The starting design is a nanobody set against a DUF2007 domain-containing protein from Maribacter, with its CDR1 and CDR2 loops along a target helix and its CDR3 beside a target strand.

Target sequence: MDSTYKKVFGGNSIVARRIELLLKDNSIEPILKDESESARLAGFGTPLPDLIQIFVHKDEEIKALALINQLHKK

Starting nanobody: DVQLVESGGGSVQAGGSLRLSCAASGKNLFIQMMGWFRQAPGKEREGVAAGNFLDGSTYYADSVKGRFTVSLDNAENTVYLQMNSLKPEDTALYYCAATRVYYPDLLNLDNYDYWGQGTQVTVSS

Modelled complex:
Amino acid sequence: MDSTYKKVFGGNSIVARRIELLLKDNSIEPILKDESESARLAGFGTPLPDLIQIFVHKDEEIKALALINQLHKK
Amino acid sequence: DVQLVESGGGSVQAGGSLRLSCAASGKNLFIQMMGWFRQAPGKEREGVAAGNFLDGSTYYADSVKGRFTVSLDNAENTVYLQMNSLKPEDTALYYCAATRVYYPDLLNLDNYDYWGQGTQVTVSS
């Protein structure tokens, strides 16, 4: 991933979907990368754990992190 | 940037307790995970306990389960380590670590971007 995009999350698909919806509701279009699907397509024989990475444009990184931070338990 | 300051270290006899704390300060904190690592003389730095601010989940090294408790204070960007039933083997320099990005392996030191200077814990027999 070039330096224009920044990772803001890496985890299971359930939490990643929740974060995706949160970002979209706030006019941020994230890029999701499924690491288990990438490994399978590259010809690895064993499935990887459910791991989704979420990237946003660098200009939106701070806003995205702030929104994700609002999901934290108190 | 993010600065981490540990406190609470010291000397205690075996069976005793200590409580470590670590506060994050700086711009745009948005800390996702914080944890504790330790390094004993002549050994590699190892994960002790860590927590995730998103859902409050915690994870412990097998050697400290049942004796140590990690807790998080989201409002203060602070992590604590309550260390009970201390053993001489727990003697080490304890480091606080933090990152803005969640990773499933909470005790993997490569996943942490910010580190404190460490606080010494010494447990005498």
């Amino acid at each position: 991933m070039d330096s224009t995009y920044k990772k803001v999350f890496g985890g299971n698909s359930i939490v990643a979907r929740r974060i995706e919806l949160l970002l979209k509701d706030n006019s941020i279009e994230p890029i999701l990368k499924d690491e288990s699907e990438s490994a399978r397509l590259a010809g690895f024989g064993t499935p990887l754990p459910d791991l989704i990475q979420i990237f946003v444009h660098k200009d939106e990184e701070i806003k995205a992190l702030a929104l994700i931070n609002q999901l934290h338990k108190k | 940037d993010v600065q981490l300051v540990e406190s609470g270290g010291g000397s205690v006899q075996a069976g005793g307790s200590l409580r470590l704390s670590c506060a994050a300060s700086g711009k745009n904190l948005f800390i996702q995970m914080m944890g504790w690592f330790r390094q004993a003389p002549g050994k590699e730095r190892e994960g002790v306990a860590a927590g995730n601010f998103l859902d409050g989940s915690t994870y412990y090294a097998d050697s400290v389960k049942g004796r140590f408790t990690v807790s998080l204070d989201n409002a203060e960007n602070t992590v604590y380590l309550q260390m009970n039933s201390l053993k001489p083997e727990d003697t080490a320099l304890y480091y606080c670590a933090a990152t803005r990005v969640y990773y499933p392996d909470l005790l993997n030191l490569d996943n942490y971007d910010y580190w404190g200077q460490g606080t010494q814990v010494t447990v005498s027999s």

Residues are numbered sequentially along each chain, not by an antibody scheme. In CDR1, N28 rests on target I62, F30 covers target L65, A66 and N69, and Q32 hydrogen-bonds to target H72. In CDR2, F53 and L54 also meet that histidine. In CDR3, R100 lies against target L65, V101 and Y102 follow the target strand from K7 to G11, and P104 contacts target L51.

All structures and effects on binding here are a prediction model's best guesses, not measurements. Each variant is made from the best design so far, the incumbent, and compared with it.

What does I31->N/D55->E do? Binder I31 in CDR1 only grazes target N69 and H72, and binder D55 in CDR2 just reaches target K73.

Result: The variant is predicted to bind worse, and the starting design stays. It cannot be placed reliably on the target, and the faint original contacts do not explain why.

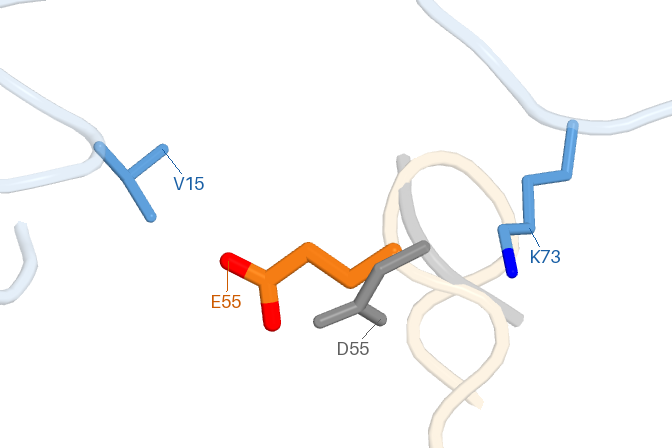
Binder D55->E, laid onto the earlier design's pose near target V15 and K73, with the old side chain gray, the new one orange and target residues blue. The close-ups each come from a single predicted structure, whose polar contacts are dashed; the description keeps to bonds found in a majority of the models.

How does V101->E/Y102->Q fare in CDR3? Binder V101 lies against target K7, V8 and F9. Binder Y102 contacts target F9 and G11 and shares a backbone hydrogen bond with G10.

Result: Predicted binding is reduced, and no dependable pose emerges. Polar side chains may be a poor match for target V8 and F9, though the two mutations cannot be judged separately.

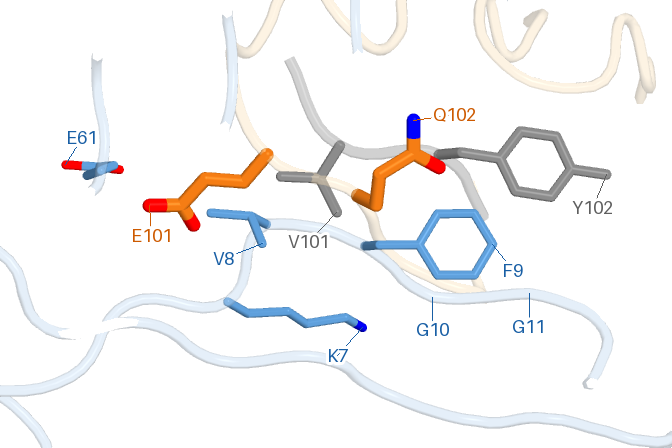
Binder V101->E/Y102->Q with target K7, V8, F9, G10, G11 and E61.

What follows from L54->F/Y103->D? Binder L54 in CDR2 sits against target L71 and H72, while Y103 in CDR3 brushes target K7 and G10.

Result: This variant is predicted to bind far more tightly and becomes the incumbent, carrying both mutations forward. Binder F54 now lies against target F9 and V15, and binder D103 forms a salt bridge with target K7. An aromatic ring on a hydrophobic patch and an acid beside a lysine could both help, but this comparison cannot divide the credit.

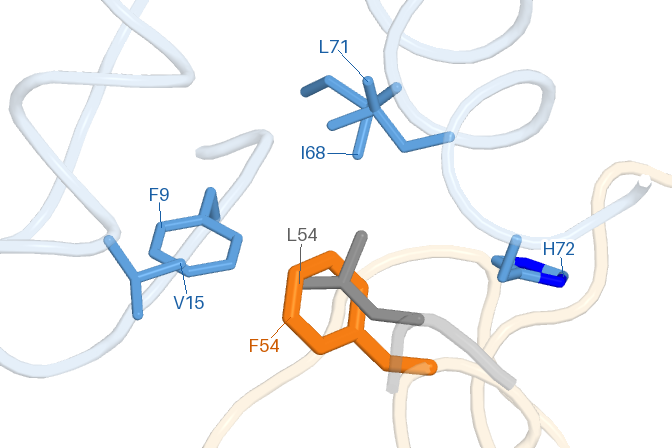
Binder L54->F with target F9, V15, I68, L71 and H72.

What happens with F30->I in CDR1? The binder's phenylalanine covers L65, A66 and N69 on the target helix.

Result: The variant underperforms in silico. Binder I30 reaches the same residues, but binder N28 loses its contact with target I62. Isoleucine branches close to the backbone, which may nudge the neighbouring part of the loop out of place.

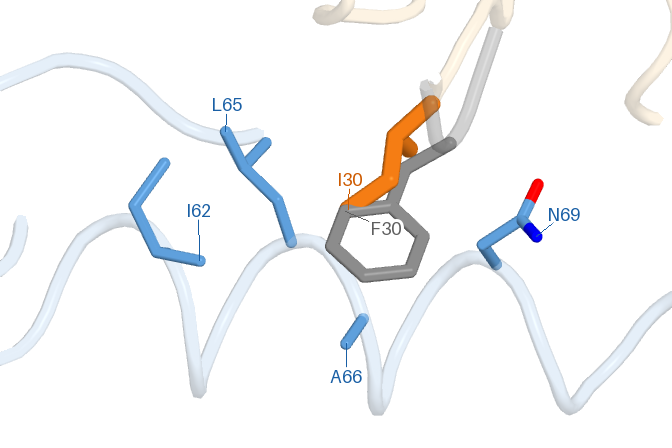
Binder F30->I with target I62, L65, A66 and N69.

How does N28->A/D103->N compare? Binder N28 in CDR1 rests on target I62, and D103 in CDR3 pairs with target K7.

Result: It is predicted to bind much more weakly, with no trustworthy placement. Asparagine resembles aspartate in shape but lacks its charge, so losing the salt bridge is a plausible cause. Shortening binder N28 may contribute too.

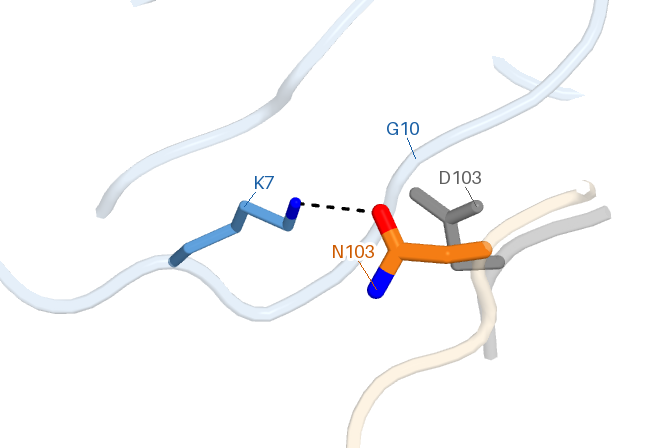
Binder D103->N with target K7 and G10.

What is the effect of P104->A? This CDR3 proline contacts L51 in a target loop.

Result: The mutation is predicted to weaken binding. Binder A104 makes a backbone hydrogen bond with target G10 in place of the L51 contact. The new bond apparently does not repay the loss of proline's packing or its stiffening of the loop.

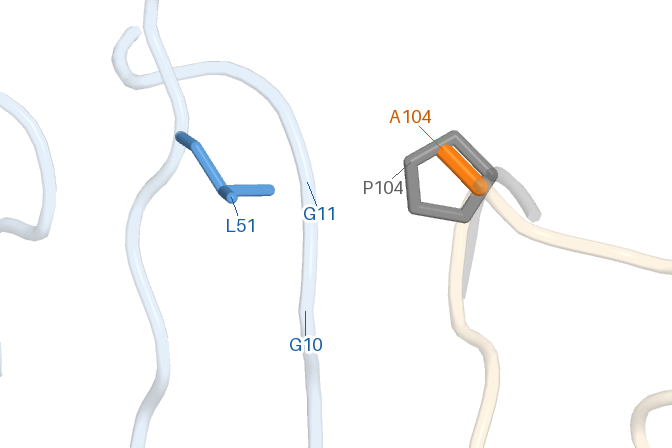
Binder P104->A with target G10, G11 and L51.

What about F53->L/D103->F? Binder F53 in CDR2 has a backbone hydrogen bond to target H72, and binder D103 holds the salt bridge to target K7.

Result: Predicted binding is greatly reduced, and the pose is uncertain. Phenylalanine cannot supply a negative charge for the lysine, which may account for the drop, although the CDR2 mutation could share the blame.

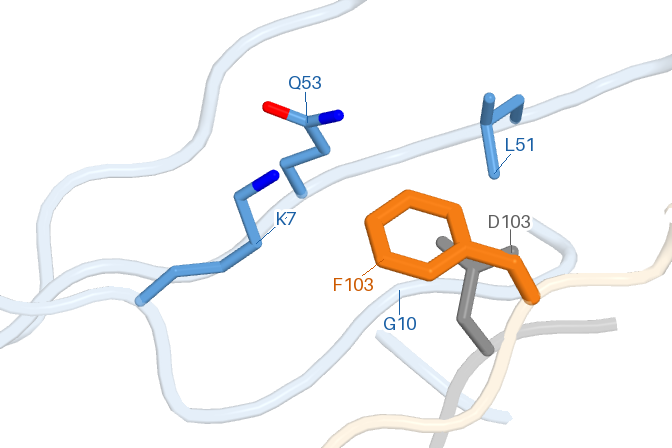
Binder D103->F with target K7, G10, L51 and Q53.

Where does D103->Y/P104->A lead? It restores the binder's original tyrosine in place of the acid paired with target K7, and replaces the proline against target L51.

Result: The variant is predicted to bind far worse and has no reliable pose. P104->A alone costs less, so the extra loss suggests that binder D103 matters in its own right, probably through its charge.

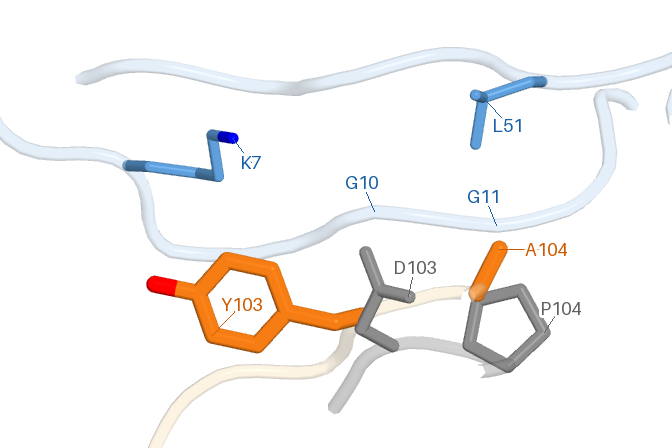
Binder D103->Y/P104->A with target K7, G10, G11 and L51.

What does N111->E change? Binder N111, later in CDR3, makes only glancing contact with target K7.

Result: This variant is predicted to bind more weakly, even though binder E111 forms a salt bridge with target K7. That lysine already has binder D103 as a partner, so another acid may add repulsion or a cost of shedding water for little return.

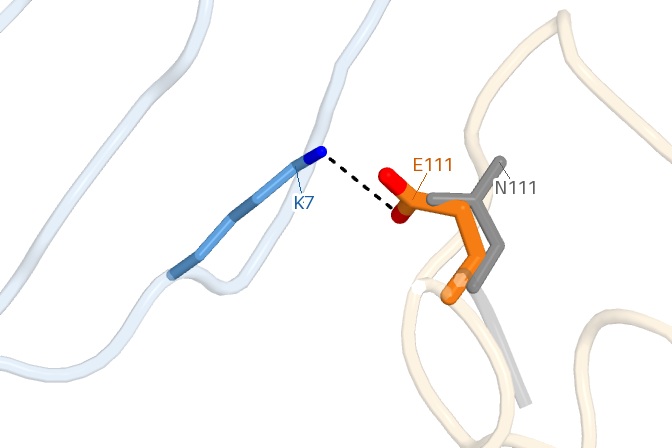
Binder N111->E with target K7.

How does V101->T perform? The binder's CDR3 valine nestles against target K7, V8 and F9.

Result: It underperforms in silico by a wide margin, and its position on the target is unresolved. Threonine has nearly valine's shape, with a hydroxyl replacing a methyl, which suggests that this spot needs a nonpolar side chain.

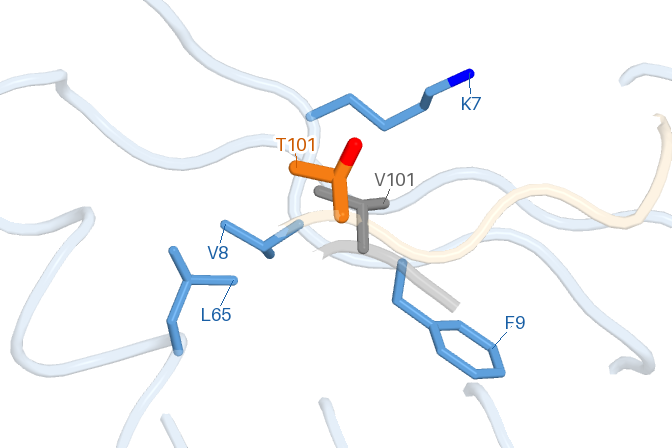
Binder V101->T with target K7, V8, F9 and L65.

What comes of F30->P? Proline replaces the CDR1 phenylalanine that lies over target L65, A66 and N69.

Result: Predicted binding is sharply reduced. Binder P30 only skims target N69, and the nanobody shifts. Binder L29 takes over from N28 at target I62, and binder F54 leaves target F9. Proline probably both removes packing surface and bends the loop, with effects that reach CDR2.

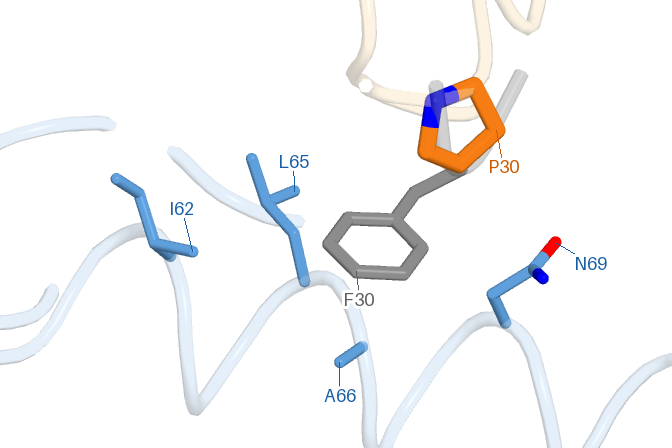
Binder F30->P with target I62, L65, A66 and N69.

How does V101->L turn out? It lengthens the binder side chain facing target K7, V8 and F9 while keeping it nonpolar.

Result: The variant is predicted to bind much worse, and no convincing pose is found. Taken with the threonine variant, this suggests that the site selects for valine's compact shape as well as its hydrophobicity.

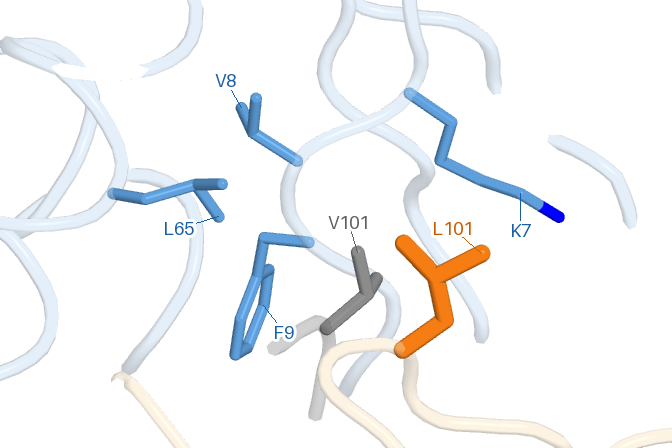
Binder V101->L with target K7, V8, F9 and L65.

What does F30->A do? The binder's ring against target L65, A66 and N69 gives way to a methyl group.

Result: The mutation is predicted to weaken binding severely, leaving the pose in doubt. Alanine is probably too short to cover this stretch of helix.

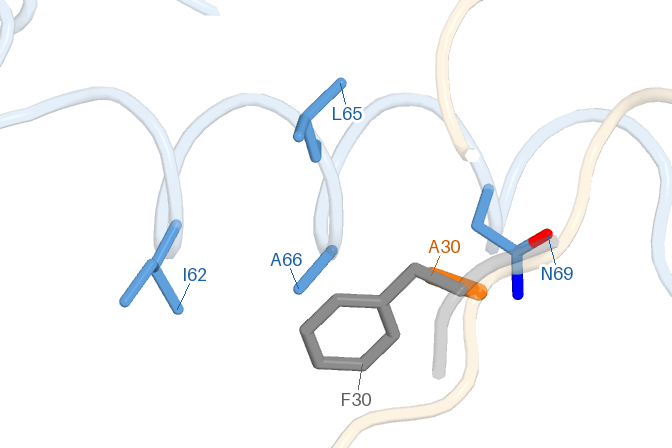
Binder F30->A with target I62, L65, A66 and N69.

What happens with F53->H in CDR2? Binder F53 is linked to target H72 by a backbone hydrogen bond.

Result: Predicted binding is improved, and the variant becomes the incumbent. Binder H53 touches target H72 only lightly, and the backbone hydrogen bond passes to binder F54. A smaller, more polar ring may let the loop settle differently, but the contacts do not clearly explain the gain.

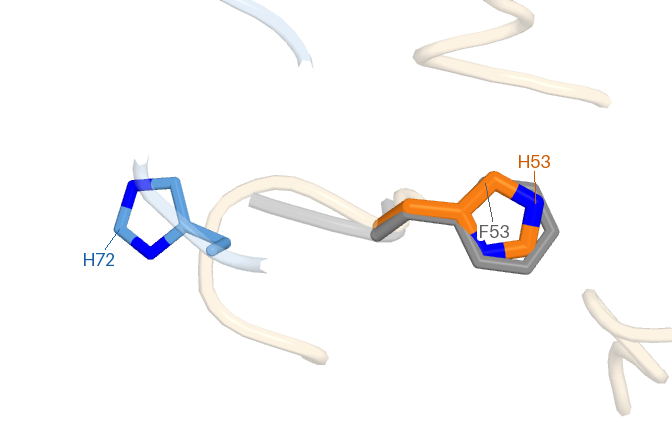
Binder F53->H with target H72.

How does F54->P fare? Binder F54 currently contacts target F9, V15 and H72, with a backbone hydrogen bond to the last.

Result: The variant is predicted to bind far more weakly. Binder P54 still meets target H72 but loses the hydrogen bond and the contacts with F9 and V15. Proline likely lacks the reach for that hydrophobic patch and may also distort CDR2.

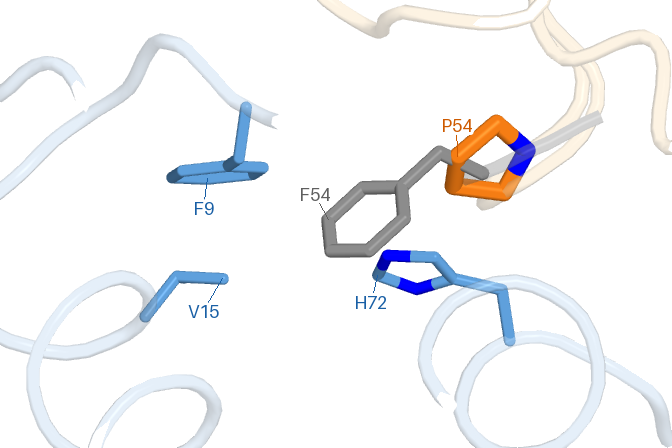
Binder F54->P with target F9, V15 and H72.

What follows from N28->Y/V101->W? Large aromatic residues replace binder N28, against target I62, and binder V101, against target K7, V8 and F9.

Result: The pair underperforms heavily in silico and cannot be positioned with confidence. Crowding by tryptophan would agree with the leucine variant at binder position 101, though the tyrosine's share is unknown.

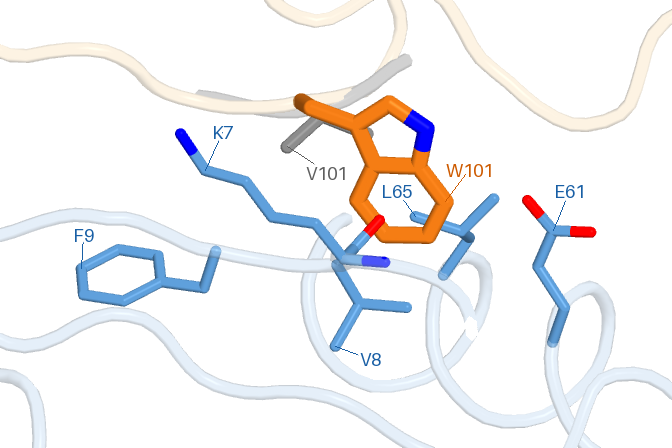
Binder V101->W, laid onto the earlier design's pose, with target K7, V8, F9, E61 and L65.

What is the effect of F30->L? Binder F30 still spans target L65, A66 and N69.

Result: The variant is predicted to bind better and takes over as incumbent. Binder L30 keeps those helix contacts. Elsewhere, binder P104 gains contact with target G10, while binder F54 gives up its packing and hydrogen bond with target H72. Leucine may fit the helix more comfortably than a rigid ring, offering more bulk than alanine or proline without isoleucine's branch next to the backbone.

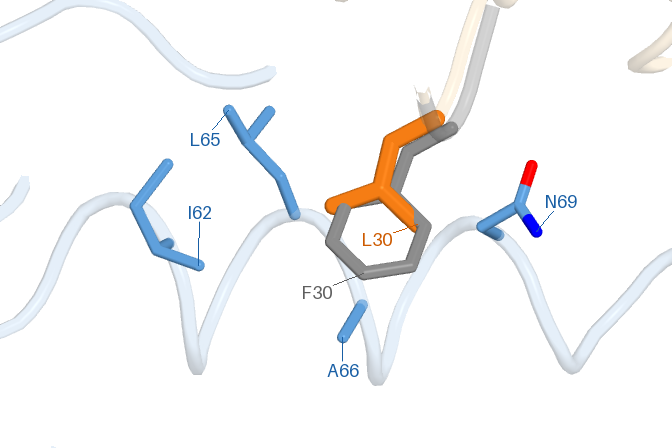
Binder F30->L with target I62, L65, A66 and N69.

How does Y102->L compare? Binder Y102 in CDR3 leans on target F9 and bonds backbone to backbone with target G10.

Result: Predicted binding is reduced, so the incumbent stays. Binder L102 keeps both interactions, but binder F54 loses contact with target F9. The tyrosine ring may help organize the packing around F9 in a way leucine cannot.

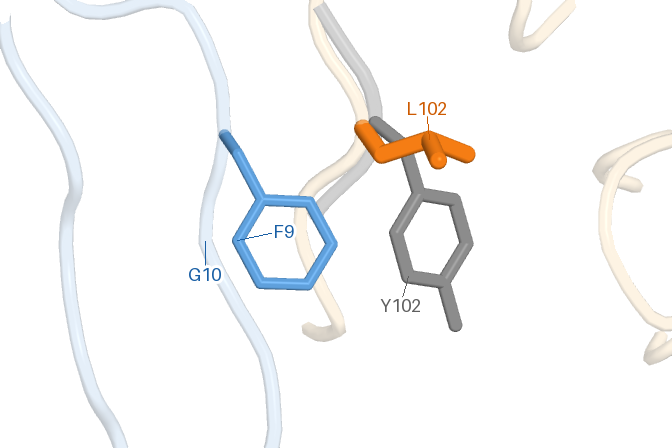
Binder Y102->L with target F9 and G10.

The best design overall carries F30->L/F53->H/L54->F/Y103->D. It is predicted to bind far better than the starting nanobody, and its interface is modelled with confidence.

Final nanobody: DVQLVESGGGSVQAGGSLRLSCAASGKNLLIQMMGWFRQAPGKEREGVAAGNHFDGSTYYADSVKGRFTVSLDNAENTVYLQMNSLKPEDTALYYCAATRVYDPDLLNLDNYDYWGQGTQVTVSS

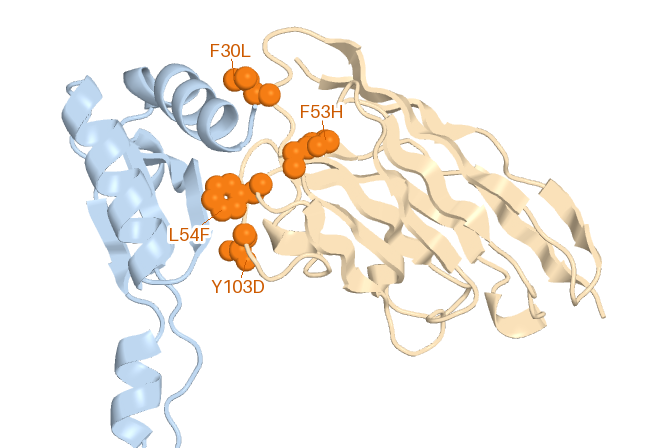
The whole final complex, with the target pale blue, the binder pale orange and the side chains that differ from the start as orange spheres.

The predictions favor a binder that holds the target's strand and helix together. Along the strand, they favor a compact, nonpolar valine at binder position 101 against target K7, V8 and F9, and a tyrosine at 102 that meets target F9 while its backbone bonds to G10. An acid at binder 103 pairs with target K7, and a proline at 104 ends up against target G10 and G11.

On the helix, leucine is the best residue tried at binder position 30 for covering target L65, A66 and N69, with binder R100 also resting on L65. In CDR2, the predictions favor a phenylalanine at 54 that reaches target F9 and V15, and histidine over phenylalanine at 53.

They disfavor polar or larger residues at binder 101, alanine, proline or isoleucine at 30, proline at 54, leucine at 102 and alanine at 104. Every variant that removes the acid at 103 is predicted to bind far worse, though each also carries another mutation. A further acid at binder 111 lowers predicted binding too, so a new salt bridge is not in itself a sign of a better design.